# Variants of an antibody Fv against an Ig-like domain-containing protein

Target, an Ig-like domain-containing protein: MTAGFLHFSILFGVLSVCSGSRLRQEDSPPRIVEHPSDLIVSKGEPATLNCKAEGRPTPTVEWYKDGERVETDKEDPRSHRMLLPTGSLFFLRIVHGRKSKPDEGVYVCVARNYLGEAVSHNASLEVASKCSLSL

Starting Fv: VH: QVQLVQSGAEVKKPGASVKVSCKASGYTSNKYQNNWMRQAPGQGLEWMGWIFSTVLLTTYADKFQGRVTFTLDTSISTAYMELSRLRSDDTAVYYCARIPFDSGGIWAITIWGQGTLVTVSS VL: DVVMTQSPLSLPVTLGQPASISCRSSQSLVDDDGDNLLHWYLQKPGQSPQLLIYEASNRFSGVPDRFSGSGSGTDFTLKISRVEAEDVGVYYCMQNLFIPYTFGQGTKLEIK

Predicted complex (target, then binder):
Amino acid sequence: MTAGFLHFSILFGVLSVCSGSRLRQEDSPPRIVEHPSDLIVSKGEPATLNCKAEGRPTPTVEWYKDGERVETDKEDPRSHRMLLPTGSLFFLRIVHGRKSKPDEGVYVCVARNYLGEAVSHNASLEVASKCSLSL
Amino acid sequence: QVQLVQSGAEVKKPGASVKVSCKASGYTSNKYQNNWMRQAPGQGLEWMGWIFSTVLLTTYADKFQGRVTFTLDTSISTAYMELSRLRSDDTAVYYCARIPFDSGGIWAITIWGQGTLVTVSS
Amino acid sequence: DVVMTQSPLSLPVTLGQPASISCRSSQSLVDDDGDNLLHWYLQKPGQSPQLLIYEASNRFSGVPDRFSGSGSGTDFTLKISRVEAEDVGVYYCMQNLFIPYTFGQGTKLEIK
Repeated sequence: MTAGFLHFSILFGVLSVCSGSRLRQEDSPPRIVEHPSDLIVSKGEPATLNCKAEGRPTPTVEWYKDGERVETDKEDPRSHRMLLPTGSLFFLRIVHGRKSKPDEGVYVCVARNYLGEAVSHNASLEVASKCSLSL
Repeated sequence: QVQLVQSGAEVKKPGASVKVSCKASGYTSNKYQNNWMRQAPGQGLEWMGWIFSTVLLTTYADKFQGRVTFTLDTSISTAYMELSRLRSDDTAVYYCARIPFDSGGIWAITIWGQGTLVTVSS
Repeated sequence: DVVMTQSPLSLPVTLGQPASISCRSSQSLVDDDGDNLLHWYLQKPGQSPQLLIYEASNRFSGVPDRFSGSGSGTDFTLKISRVEAEDVGVYYCMQNLFIPYTFGQGTKLEIK
């Protein structure tokens, strides 16, 4: 009496085929279609690091600076970095002090959906001397 | 000398909308933060929000969220503020004012428009 | 929101005498660079506001040297060494470190 062992193999085959409507375009993993470029910027001015990602579902974008995640919570009143709807990173004004250089560094954007992730090229953000640009 | 020239005074009824323009006269940077303030008769200054010329990013003070829209036409150096569903307590002088971005520039509002009186009455 | 509190709100002054206006913020206005994002404006009667002092202590171009600013963190002072008739108006402190940007209530300077 070994008939019980044969029933389970059929169920796994049926479940792997089931999915909803096939009339929609298939989902796709993220792809970075616009990478950030190296920037030379001035202290106290606004700046943007571009990033655009495509994918289905639309990917979420996060930024990393020198390997650490960049905080972009716009409800924090001290936040000076904002994630734009396009995925670009916007600096309200570049912060560059003698001891603290929080904005200078090497940036990547990372796009994610449930099918995977895509990582941009590196982009350096450097802060120029203020005096040399006024003339 | 750089000046911000605003549109003329307006009289509106409650529930209407108003659109105030603000155009730079003279040379100025095409990179700036355009701020909007208002001042009710005999009262202090109240910040309404800003728009950036470079990325067209906007922020509105919570009090005005859902009633105000800022736009820019950078080709003619003109900012616009539209305030909808006007109430009598929206009667005020409305100012545009800018932080112009120069390399190494001052991070403060340095240029003010002359103001636009908007009167809301039945 | 950062609350900006000015004192006094009314300031009658004799011509030629000094004047002092205080501004206190509910939060420190020092940025990561060590700069204080606190600014002083004068609104003369019937006019738009005009910048006097930016970043706590820097006199804006064209502002007479009888105007000076001082302070750091949460406590700031505007001083006029010798008040002139043209100094009449309402003085505002303003911060733009935190959103929303906020103004003090204003100090009305009058000649008595």

The target site spans strands and loops. It has a hydrophobic patch (Pro46, Met82, Leu84, Phe90, Leu92) and several basic residues (Lys43, Arg78, Arg93), along with Val95 and His96 in a loop. Binder residues are marked HC for heavy chain or LC for light chain, and unmarked residues belong to the target. Numbering is sequential along each chain and follows no antibody scheme.

All structures and binding effects here are computed, not measured. Each step mutates the incumbent, the best design so far.

Step 1. HC F52Y, in CDR-H2, is predicted to help binding. The starting Fv has no reliable placement on the target, whereas HC Tyr52 lies against Pro46, Phe90 and Leu92 and hydrogen-bonds to the Leu92 backbone. The added hydroxyl plausibly fixes the ring's position on the hydrophobic patch. This variant becomes the incumbent.

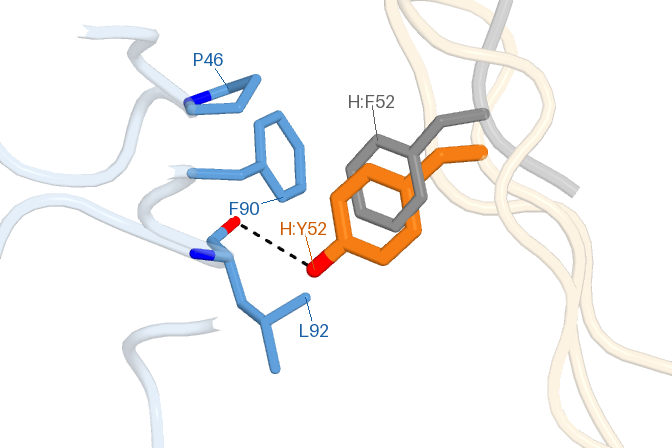
HC F52Y, with the old side chain in gray, the new one in orange, and target Pro46, Phe90 and Leu92 in blue. Here and below, any dashes link polar atoms that lie close in one sampled model; the discussion ignores those that don't recur across predictions.

Step 2. Adding LC D33Q, in CDR-L1, should leave binding about the same. LC Asp33 forms a salt bridge with Lys43 and rests against Val95 and His96. Glutamine keeps that packing but trades the bridge for hydrogen bonds to the backbone of His96 and Gly97, which may compensate. The incumbent stays.

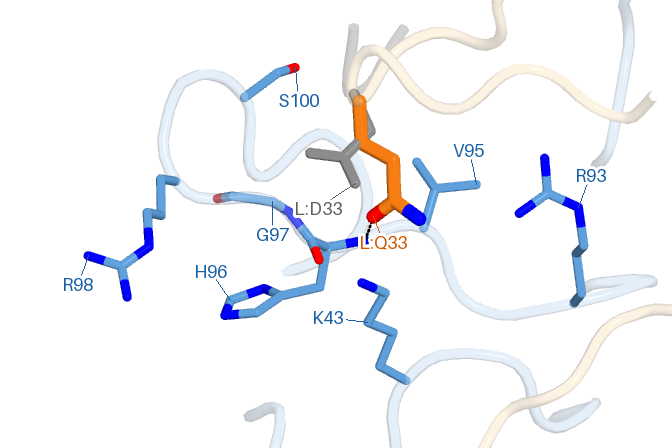
LC D33Q with target Lys43, Val95, His96 and Gly97.

Step 3. The LC N96D variant is likely to bind about as well as the incumbent. Neither side chain at this CDR-L3 position holds a lasting contact with the target. Elsewhere, HC Leu57 loses touch with Met82 at no evident cost. The mutation is not kept.

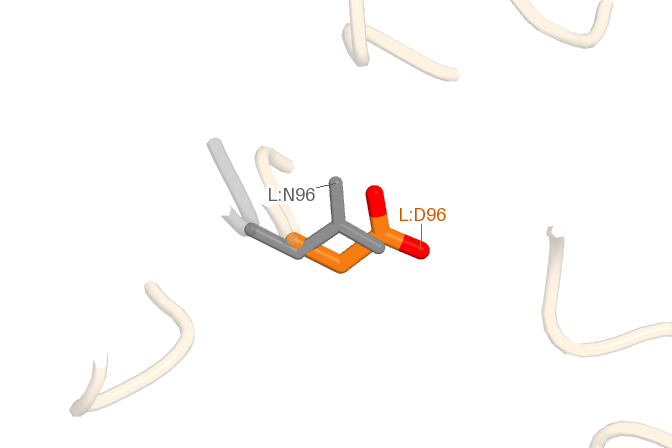
LC N96D, with no target residue close enough to draw.

Step 4. With HC L57F in place, predicted binding stays level. In CDR-H2, HC Leu57 contacts Met82 and Phe90, while phenylalanine contacts Met82 and Leu84. One hydrophobic contact seems to substitute for another, and leucine is retained.

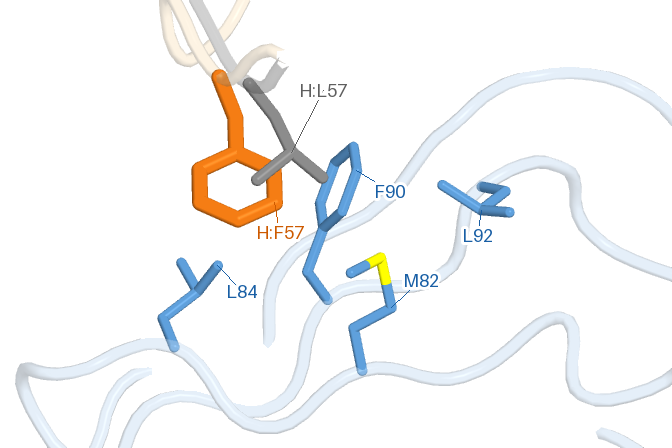
HC L57F with target Met82, Leu84, Phe90 and Leu92.

Step 5. LC L97R, in CDR-L3, makes little difference to modelled binding. Leucine only grazes Pro77, Arg78 and Arg93, and arginine grazes the first two. The position may be too peripheral for the added positive charge to matter. The incumbent is unchanged.

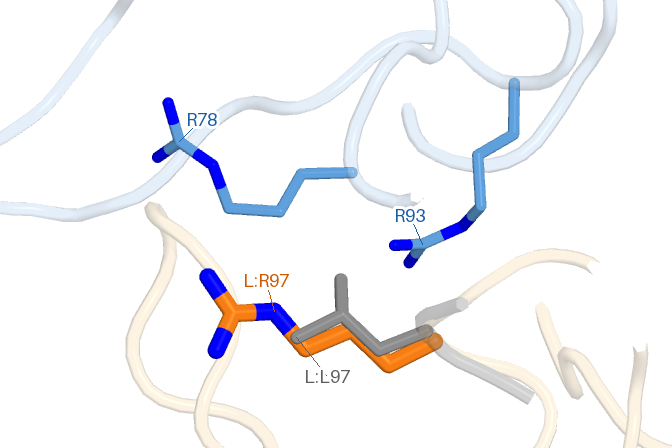
LC L97R with target Arg78 and Arg93.

Step 6. LC D31S, in CDR-L1, seems to help binding in the prediction. The salt bridge from LC Asp31 to Arg93 becomes a hydrogen bond from serine. That exchange alone does not explain a gain, though a small neutral residue may cost less to desolvate, or ease repulsion within this aspartate-rich loop. The mutation joins HC F52Y in the incumbent.

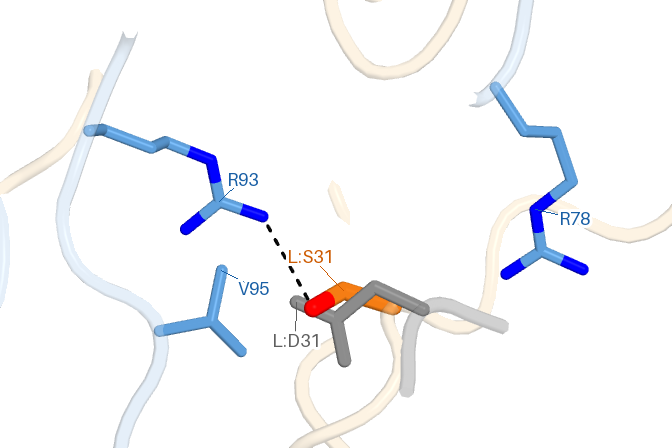
LC D31S with target Arg78, Arg93 and Val95.

Step 7. LC D33E is predicted to hurt binding severely. Aspartate engages Lys43, Val95 and His96, but with glutamate the Fv can no longer be placed reliably. The charge is unchanged, which suggests that the extra methylene is hard to accommodate. The mutation is dropped.

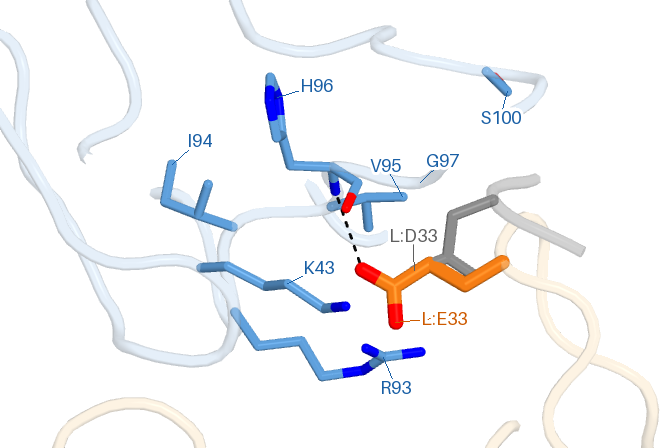
LC D33E with target Lys43, Arg93, Val95 and His96.

Step 8. Adding LC D32E, in CDR-L1, should make binding no different. The backbone hydrogen bond to Ser100 persists, while the salt bridge moves from Arg78 to Arg81. Glutamate also reaches Pro102 but comes near the like-charged Asp103, so gains and costs may cancel. LC Asp32 stays.

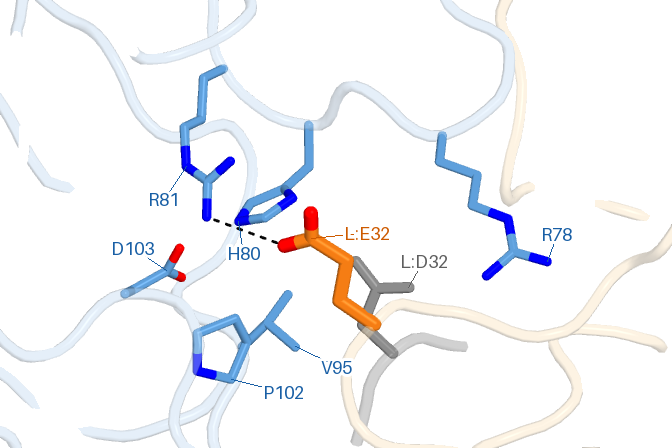
LC D32E with target Arg78, Arg81, Pro102 and Asp103.

Step 9. The LC L37W variant is likely to bind far less tightly than the incumbent. LC Leu37, in CDR-L1, only brushes Arg93, yet tryptophan leaves the complex without a dependable arrangement. The indole may be too bulky for the available space, though no contacts confirm this. Leucine is kept.

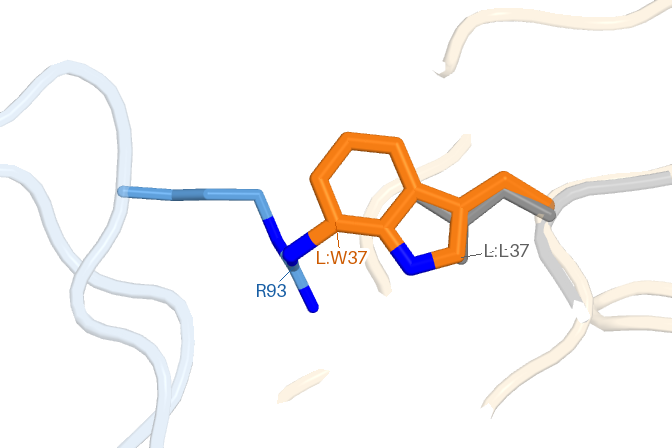
LC L37W with target Arg93.

Step 10. With HC D102N in CDR-H3, computed binding holds steady. Aspartate has no persistent partner on the target, and asparagine makes only marginal contact with Glu45. The charge here appears to matter little, and the mutation is not carried forward.

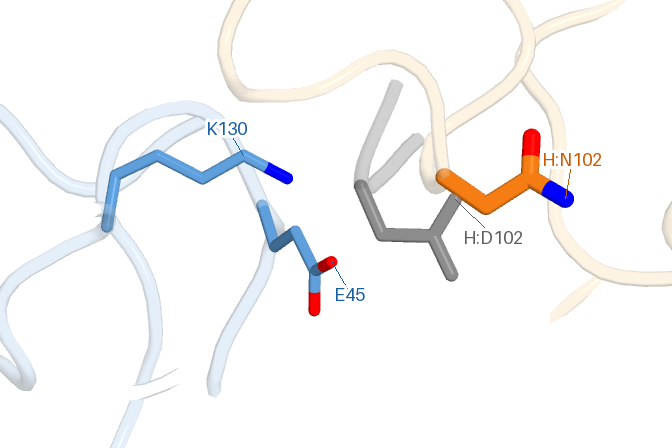
HC D102N with target Glu45 and Lys130.

Step 11. HC W50Y, in CDR-H2, makes the Fv a worse predicted binder. Tryptophan sits against Leu92, which the smaller tyrosine scarcely reaches. A new salt bridge between LC Asp33 and Arg93 apparently fails to repay the lost hydrophobic packing. The incumbent stands.

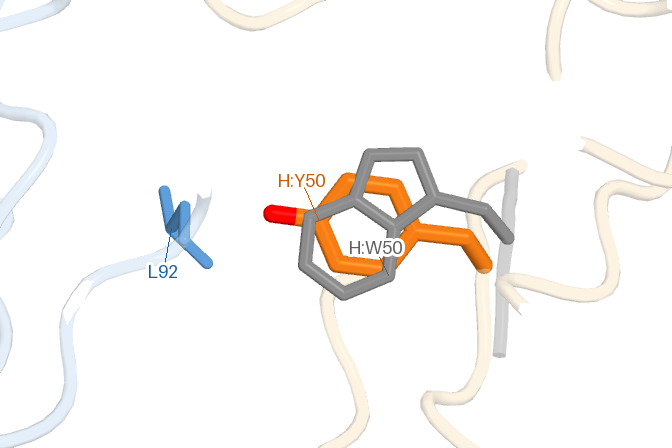
HC W50Y with target Leu92.

Step 12. LC D35Y, in CDR-L1, appears to hurt modelled binding. Its salt bridge to Lys43 becomes a hydrogen bond, LC Asp33 loses its own bridge to that lysine, and LC Asp32 loses its backbone bond to Ser100. New contacts form, HC Val55 with Leu84 and LC Asp33 with Arg93, but the loss of charge pairing at Lys43 probably outweighs them. LC Asp35 remains.

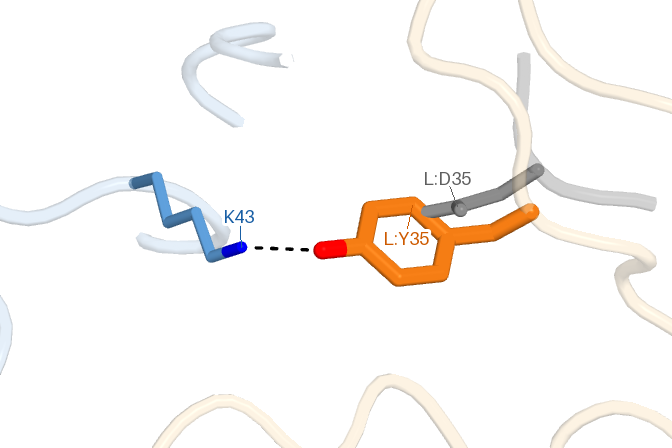
LC D35Y with target Lys43.

Step 13. LC D33F is predicted to weaken binding greatly. Phenylalanine cannot replace the aspartate's salt bridge to Lys43, and its ring may fit poorly beside Val95 and His96. The variant has no trustworthy bound structure against which to check this. It is set aside.

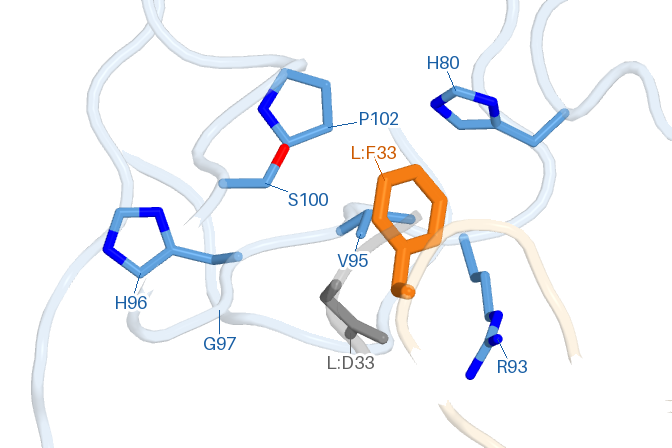
LC D33F with target His80, Val95, His96 and Pro102.

Step 14. Adding HC W107F, in CDR-H3, is expected to make binding much tighter. Both rings lie against Arg93, so the new contacts are elsewhere: HC Trp50 gains Met82, and HC Phe101 gains Glu45. The smaller ring may let the heavy chain settle closer to the target. The incumbent now carries HC F52Y/W107F and LC D31S.

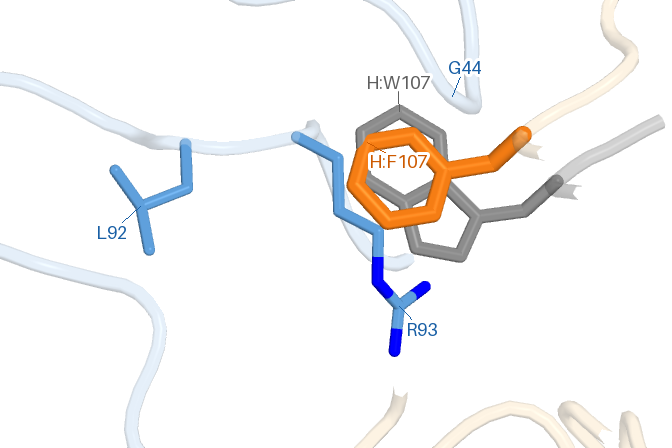
HC W107F with target Gly44, Leu92 and Arg93.

Step 15. The LC D33Q variant of this incumbent is predicted to bind far less tightly. Glutamine touches Val95 and hydrogen-bonds to the His96 backbone, but gives up the Lys43 bridge and the packing against His96. Also lost are the contacts of HC Trp50 with Met82, LC Ser31 with Arg93 and LC Asp32 with Ser100. The same mutation is neutral in step 2, so its effect seems to depend on LC D31S, HC W107F or both. Aspartate stays.

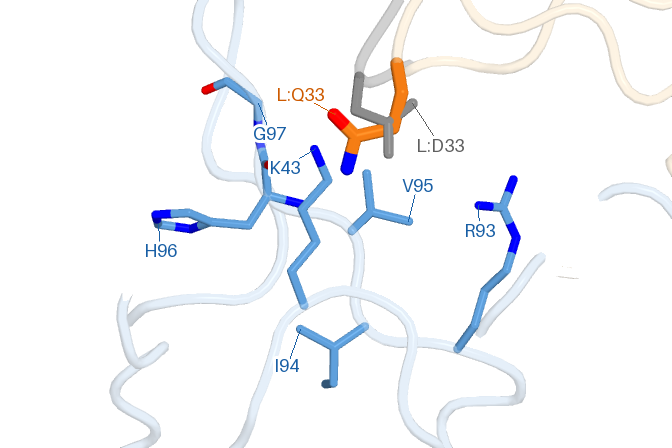
LC D33Q with target Lys43, Arg93, Val95 and His96.

Step 16. With LC D33Y in place, predicted binding falls sharply. Tyrosine keeps Val95 but exchanges Lys43 and His96 for His80 and Pro102, hydrogen-bonding to His80. Salt bridges appear from HC Lys31 to Glu45 and from LC Asp35 to Arg93, yet HC Trp50, LC Ser31 and LC Asp32 lose the same contacts as in step 15. This suggests that LC Asp33 helps keep the wider interface aligned, and it is retained.

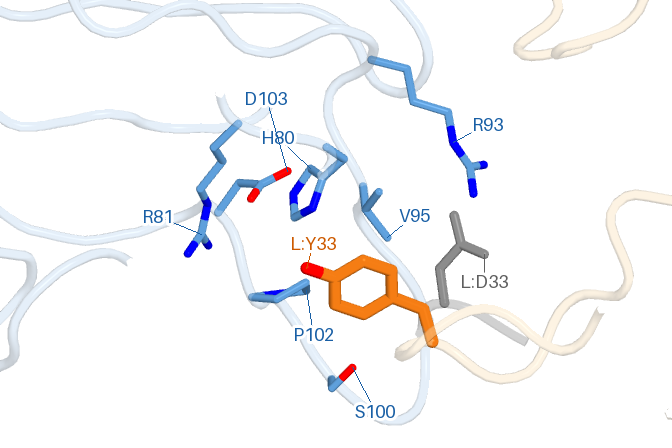
LC D33Y with target His80, Val95 and Pro102.

Step 17. HC W50I makes computed binding much worse. Tryptophan spans Met82 and Leu92, whereas isoleucine maintains no target contact. HC Tyr52 also loses its contact with Pro46 and its bond to the Leu92 backbone, although LC Asp33 gains a bridge to Arg93. Together with step 11, this suggests that the large indole both covers the patch and supports HC Tyr52. The mutation is discarded.

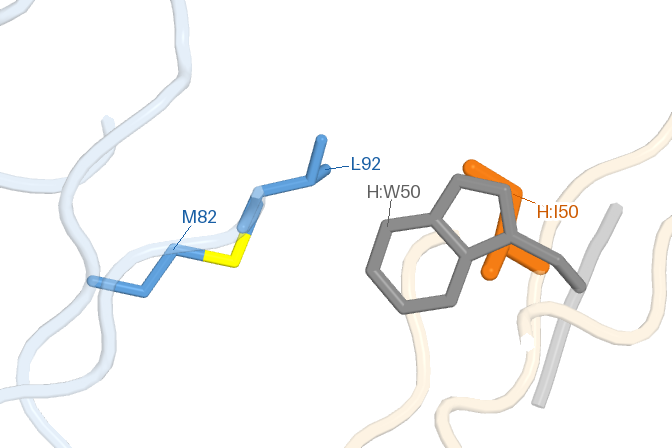
HC W50I with target Met82 and Leu92.

The best design overall carries HC F52Y/W107F and LC D31S, and is predicted to bind far better than the start, with a confidently modelled interface.

Final Fv: VH: QVQLVQSGAEVKKPGASVKVSCKASGYTSNKYQNNWMRQAPGQGLEWMGWIYSTVLLTTYADKFQGRVTFTLDTSISTAYMELSRLRSDDTAVYYCARIPFDSGGIFAITIWGQGTLVTVSS VL: DVVMTQSPLSLPVTLGQPASISCRSSQSLVSDDGDNLLHWYLQKPGQSPQLLIYEASNRFSGVPDRFSGSGSGTDFTLKISRVEAEDVGVYYCMQNLFIPYTFGQGTKLEIK

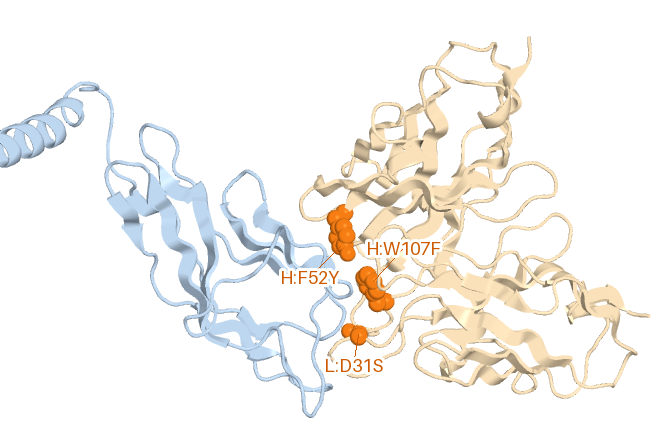
The whole final complex, with the target in pale blue, the binder in pale orange and the side chains that differ from the start as orange spheres.

Against this target, the predictions favor a hydrophobic CDR-H2 over the nonpolar patch. HC Trp50 supplies a large ring for Met82 and Leu92, and HC Tyr52 combines packing with a hydrogen bond to the Leu92 backbone. HC Val55 and HC Leu57 cover Leu84 and Phe90, with phenylalanine tolerated at HC 57. In CDR-H3, HC Phe101 meets Glu45 and Pro46, and phenylalanine is strongly preferred to tryptophan at HC 107, against Arg93.

For the target's basic residues, the predictions favor short polar side chains in CDR-L1: LC Asp33 and LC Asp35 for Lys43, LC Asp32 for Arg78 (or glutamate, pairing with Arg81), and a neutral LC Ser31 for Arg93. They argue against shrinking HC Trp50, placing bulky aromatics at LC 35 or LC 37, and enlarging LC Asp33 in this interface, even with its charge preserved.